The binder covers a largely helical face of a copper chaperone from Bacteroidota, where acidic and polar side chains surround a small hydrophobic patch. It is a 90-residue minibinder that meets this surface with its second and third helices. All structures and binding outcomes here are computed predictions, with nothing measured in the laboratory.

Target sequence: MSEFKFKTNINCNNCIRSVSGFIEEVPHLEKWEVNTDHQNKILNVVGDGLSAEAIIEAVEDAGYDIEIIKE

Starting binder sequence: GVKEKIIELKAKFRSFRKRVIKALKEMKSLEELRRKAKEFKEERKEFMKLAREVFDLAEGNADDDEEVMEAIRDFRRIFKAFLKEVKKRQ

The two are predicted to dock like this:
Amino acid sequence: MSEFKFKTNINCNNCIRSVSGFIEEVPHLEKWEVNTDHQNKILNVVGDGLSAEAIIEAVEDAGYDIEIIKE
Amino acid sequence: GVKEKIIELKAKFRSFRKRVIKALKEMKSLEELRRKAKEFKEERKEFMKLAREVFDLAEGNADDDEEVMEAIRDFRRIFKAFLKEVKKRQ
Repeated sequence: MSEFKFKTNINCNNCIRSVSGFIEEVPHLEKWEVNTDHQNKILNVVGDGLSAEAIIEAVEDAGYDIEIIKE
Repeated sequence: GVKEKIIELKAKFRSFRKRVIKALKEMKSLEELRRKAKEFKEERKEFMKLAREVFDLAEGNADDDEEVMEAIRDFRRIFKAFLKEVKKRQ
């Protein structure tokens, strides 16, 4: 089971709606959420076999910035 | 204002749709179509950035927000139809 966190600029509910159409097409995505209360607008994703690179591409295709958090 | 930006967004969609239709009618090689697909993908990214700006201008107005979302769905639908047709010709 893979879990990734990203810093993004996805800053509103409509932003989340617009990104959802792109990110939900990523294979193996099981759960995702954006915490817009955090200054960095943290995107959390979970999925077995999920590719972090595919998530990055989907978010960038939707017109938003994204950077993986290494912890 | 926001109404003018929504009109601009819808006009960009209509222009894109016309160019998709033209490309599918006139381009004969897969190479040309695949190159055009890359151009349309970049245009979608630019369209999404403009839509983001319009959401900011709408400041939570439900009618304006929904018009922007509709334009996004329309753009994505036409782009997916283009890709499906290119795949069918492979």

## Trial 1: positions 41 and 76

Do K41L and R76Y give the target a stronger partner than the starting design? No, a weaker one is predicted. The binder's Lys41, on helix 2, forms a salt bridge with the target's Glu57. Arg76, on helix 3, pairs with the target's Glu25, hydrogen-bonds to the Gly21 backbone and rests against Gly21 and Phe22. The variant cannot be placed reliably, perhaps because it gives up positive charges facing an acidic surface.

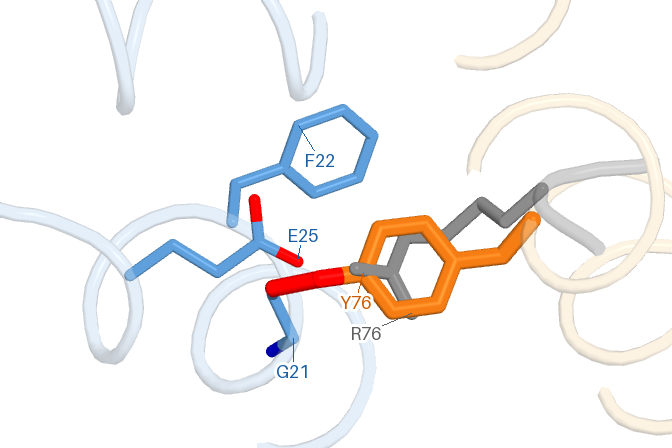
R76Y near the target's Gly21, Phe22 and Glu25, with the old side chain gray, the new one orange and target residues blue. Each close-up shows one of several predicted models, with close polar atoms joined by dashes; some don't hold up in repeat predictions, and the text doesn't count them.

## Trial 2: positions 41 and 55

Is the variant with K41R and F55N a tighter or looser binder than the starting design? Looser, by prediction. Arginine keeps the charge that pairs with the target's Glu57, while asparagine replaces a helix 2 ring lying against the target's Asn14. Losing that nonpolar cover may hurt, but no dependable pose shows it.

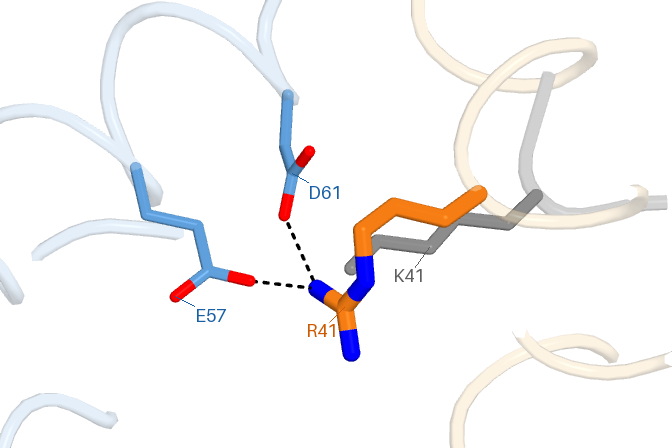
K41R near the target's Glu57 and Asp61.

## Trial 3: positions 31, 45 and 52

Do E31R, K45R and R52N weaken or strengthen the association? They are predicted to strengthen it. All sit on helix 2, though position 31 makes no lasting contact before or after. Lys45 only grazes the target, whereas Arg45 lies along its Glu60 and Asp61 and forms a salt bridge with Asp61.

Asn52 trades Arg52's hydrogen bond to the target's Gly63 backbone for bonds to Ser18, Tyr64 and the Ala62 backbone, still leaning on Tyr64. A short amide, able to donate and accept hydrogen bonds, seems to suit this polar spot, although the credit cannot be divided. All three mutations carry forward.

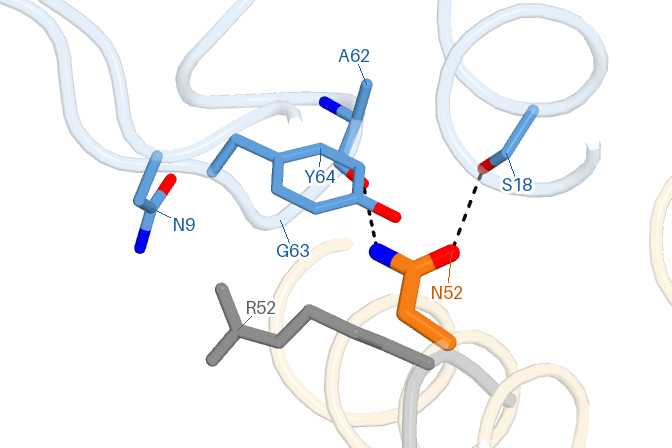
R52N among the target's Ser18, Ala62, Gly63 and Tyr64.

## Trial 4: position 80

Would the K80Y variant bind better or worse than the best design so far? Much worse, the prediction says. Lys80, on helix 3, forms a salt bridge with the target's Glu25, which neutral tyrosine cannot do. No clear binding arrangement emerges, suggesting that this charge helps hold the binder in place.

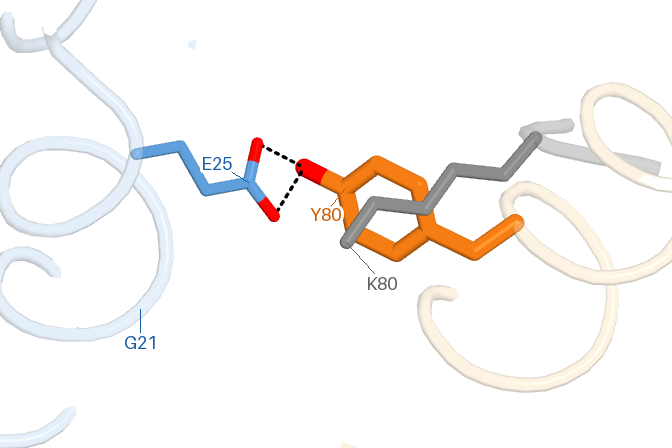
K80Y near the target's Gly21 and Glu25.

## Trial 5: positions 20 and 69

Could V20A and M69F boost binding? Yes, a gain is predicted. Position 20, on helix 1, stays out of steady contact. On helix 3, Met69 touches the target's Arg17, while Phe69 spreads across Asn14, Arg17 and Ser18. The broad ring is the plausible cause, though V20A could contribute indirectly. Both mutations are kept.

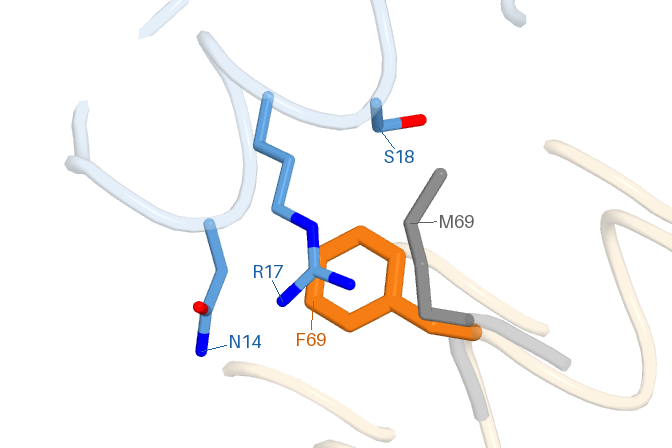
M69F against the target's Asn14, Arg17 and Ser18.

## Trial 6: positions 66, 69 and 76

Where does the variant with E66I, F69A and R76K stand against the best design so far? Far behind in predicted binding. Ile66 loses the salt bridge to the target's Arg17, and Ala69 loses the ring's packing. Lys76 still reaches the target's Gly21 backbone and Phe22 but no longer pairs with Glu25. Helix 3 loosens at every mutated position, so no single change takes the blame.

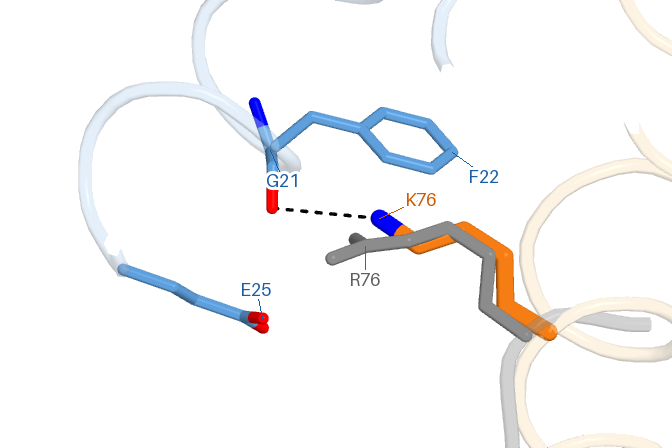
R76K near the target's Gly21, Phe22 and Glu25.

## Trial 7: position 41

Does K41R alone give the target a stronger partner? No, an equivalent one is predicted, so Lys41 stays. Arginine keeps the salt bridge to the target's Glu57 and adds one to Asp61. The binder's Arg44 and Arg45 already pair with Asp61, which may leave little to gain. This also points toward F55N as the cost in trial 2, albeit in an earlier design.

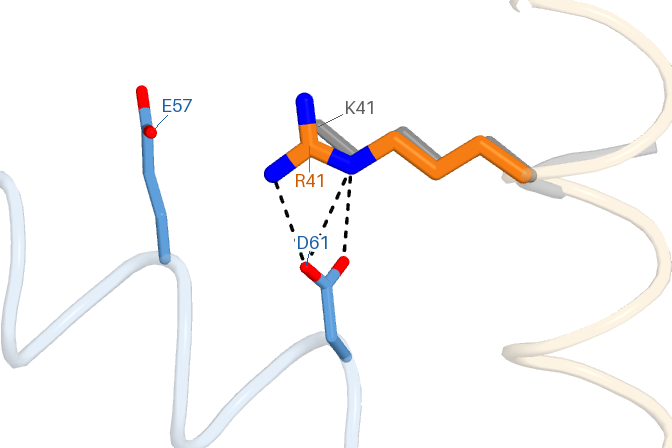
K41R beside the target's Glu57 and Asp61.

## Trial 8: positions 48, 52 and 72

Is the variant with M48F, N52F and I72V a tighter or looser binder? Far looser, as modelled, with no settled pose. The binder's Met48 nestles against the target's Phe22 and Ala62, and its Ile72 just brushes Ser18. Rigid rings at 48 and 52 may crowd the interface, and Phe52 cannot make asparagine's side-chain hydrogen bonds.

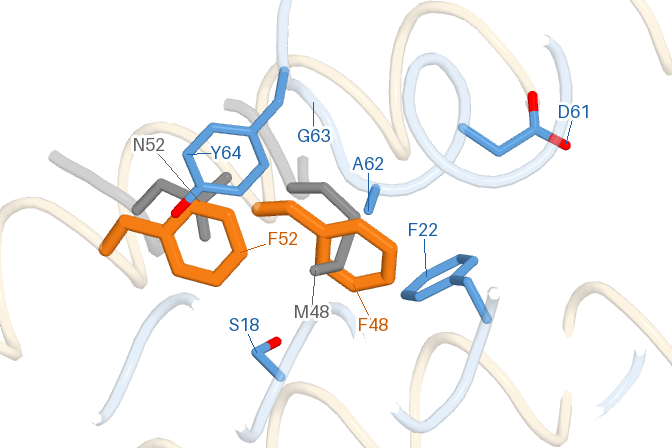
M48F and N52F near the target's Ser18, Phe22, Ala62 and Tyr64.

## Trial 9: position 44

Does R44N weaken or strengthen the association? It weakens it greatly in the prediction. Arg44, on helix 2, lies against the target's Phe22 and forms a salt bridge with Asp61, while Asn44 manages only a hydrogen bond to the Asp61 backbone. The binder's Lys41 picks up Asp61, but its Arg76 loses its packing against Gly21. The site appears to need both arginine's length and its charge.

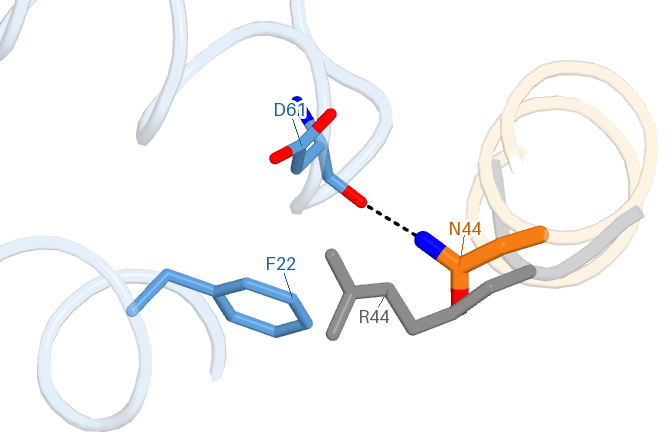
R44N near the target's Phe22 and Asp61.

## Trial 10: position 55

Would the F55L variant bind better or worse than the best design so far? It is predicted to bind better, and Leu55 carries forward. Both side chains rest on the target's Asn14, so the contacts do not explain the gain. Leucine may fit more comfortably while keeping the nonpolar character that asparagine lacks.

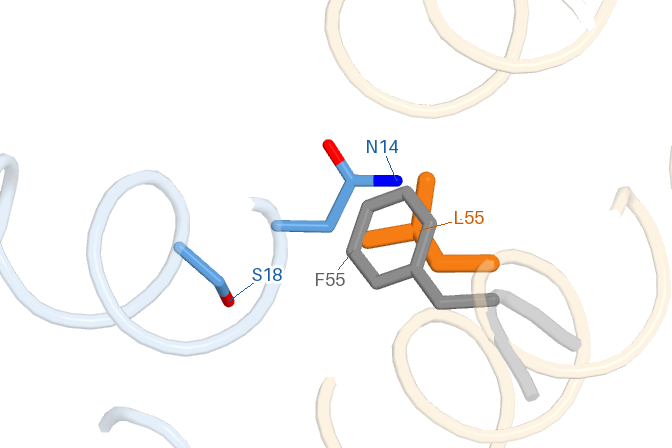
F55L near the target's Asn14 and Ser18.

## Trial 11: positions 44, 55 and 76

Could R44V, L55F and R76F boost binding? No, predicted binding falls sharply, and the pose is uncertain. L55F undoes the previous gain, and the other mutations remove the arginines that touch the target's Phe22 while pairing with Asp61 and Glu25. Hydrophobic replacements could cover a ring, but they offer those acids no partner.

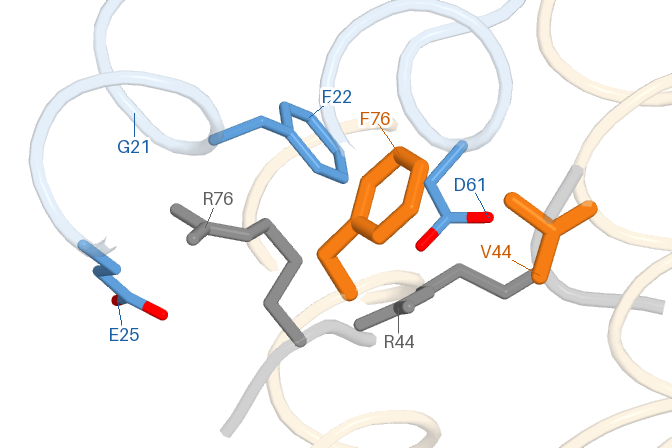
R76F and R44V near the target's Gly21, Phe22, Glu25 and Asp61.

## Trial 12: position 41

Where does K41R stand now that Leu55 is in place? Level with the best design so far in predicted binding. Arginine again reaches the target's Asp61 as well as Glu57, without evident benefit, and lysine remains.

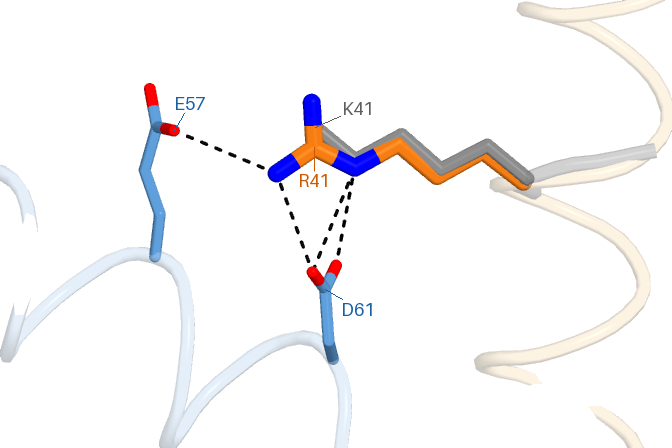
K41R with the target's Glu57 and Asp61.

## Trial 13: positions 41 and 80

Do K41R and K80Y give the target a stronger partner? No, a much weaker one is predicted. Arg41 pairs with the target's Glu57 and Asp61 as before. Tyr80 touches and hydrogen-bonds to the target's Glu25 in place of the salt bridge, and the binder's Arg76 slips off Phe22. Since K41R alone is neutral, K80Y is the likely cause, as trial 4 also suggests.

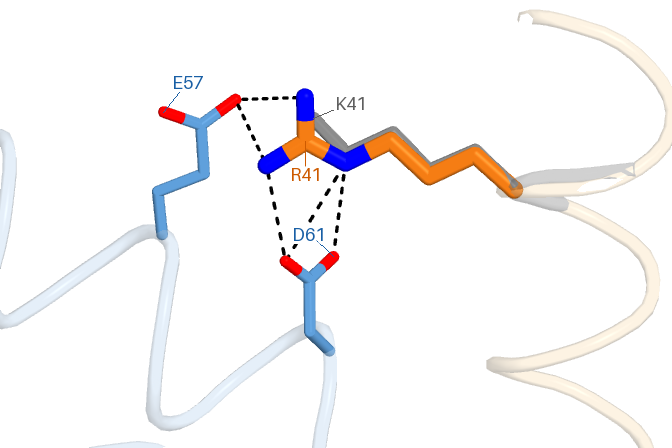
K41R facing the target's Glu57 and Asp61.

## Trial 14: positions 3 and 41

Is the variant with K3R and K41R a tighter or looser binder? Neither: its predicted affinity about matches the best design so far, and neither mutation is kept. Position 3, on helix 1, has no regular contact as lysine or arginine, and Arg41 repeats its pairing with the target's Glu57 and Asp61.

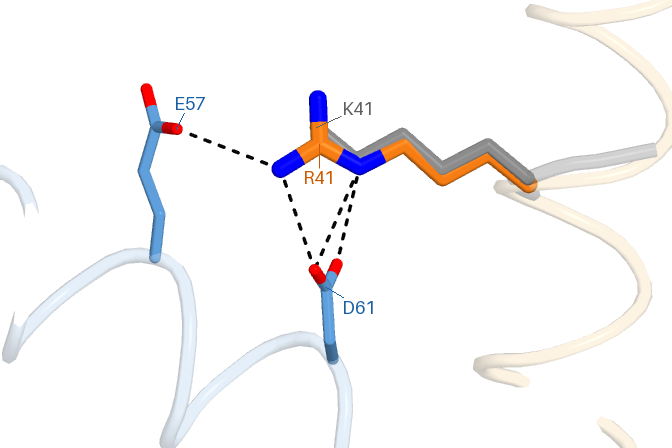
K41R next to the target's Glu57 and Asp61.

## Trial 15: positions 44, 52 and 69

Do R44K, N52F and F69Q weaken or strengthen the association? They are predicted to weaken it severely, leaving no trustworthy pose. Lysine keeps the charge facing the target's Asp61 but lacks arginine's flat tip. Phe52 gives up side-chain hydrogen bonding, and Gln69 removes the ring over the target's Asn14, Arg17 and Ser18. Any of these could contribute.

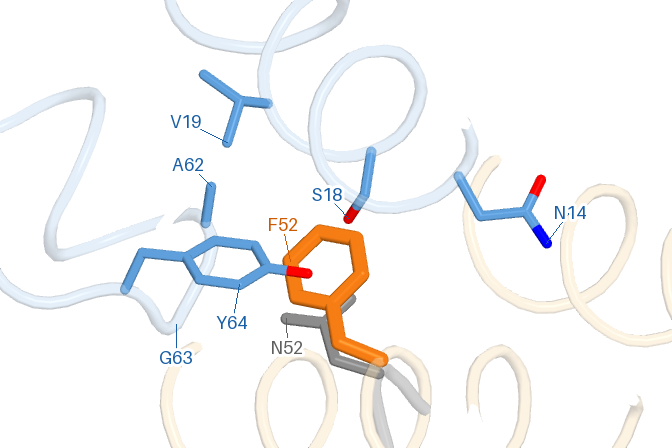
N52F, laid onto the earlier design's pose, near the target's Ser18, Ala62, Gly63 and Tyr64.

## Trial 16: positions 48 and 72

Would the variant with M48R and I72H bind better or worse than the best design so far? Far worse by prediction, with no reliable placement. Arg48 puts a charge where methionine meets the target's nonpolar Phe22 and Ala62, and His72 brings a polar ring near Ser18. Burying such groups may be costly, though their effects cannot be separated.

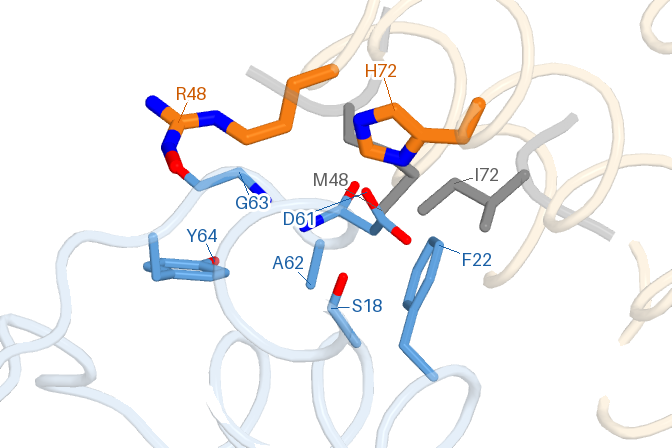
M48R and I72H near the target's Ser18, Phe22, Asp61 and Ala62.

## What the target wants

The best design overall comes from trial 10 and carries V20A, E31R, K45R, R52N, F55L and M69F. It is predicted to bind far better than the start, with a confidently modelled interface.

Final binder sequence: GVKEKIIELKAKFRSFRKRAIKALKEMKSLRELRRKAKEFKEERREFMKLANEVLDLAEGNADDDEEVFEAIRDFRRIFKAFLKEVKKRQ

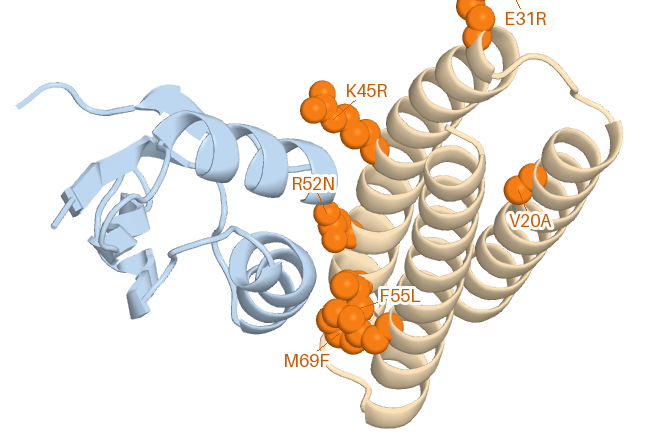
The final complex, with the target pale blue, the binder pale orange and side chains that differ from the start as orange spheres.

The predictions favor positive binder side chains opposite the target's acids: Arg44 and Arg45 at Asp61 and Glu60, Arg76 and Lys80 at Glu25, and either lysine or arginine at position 41 for Glu57. The binder's Glu66 supplies the opposite charge for the target's Arg17.

They also favor flexible, nonpolar Met48 against the target's Phe22 and Ala62, small, polar Asn52 among Ser18, Ala62 and Tyr64, Leu55 on Asn14, and broad Phe69 across Asn14, Arg17 and Ser18. Single mutations support the choices at positions 44, 55 and 80, while the preferences at 45, 48, 52, 66, 69 and 76 rest on combined changes.

The predictions argue against trading salt bridges for neutral side chains, even ones that can hydrogen-bond. More tentatively, they disfavor aromatic bulk at 48 and 52, charge at 48, and small or polar residues at 69.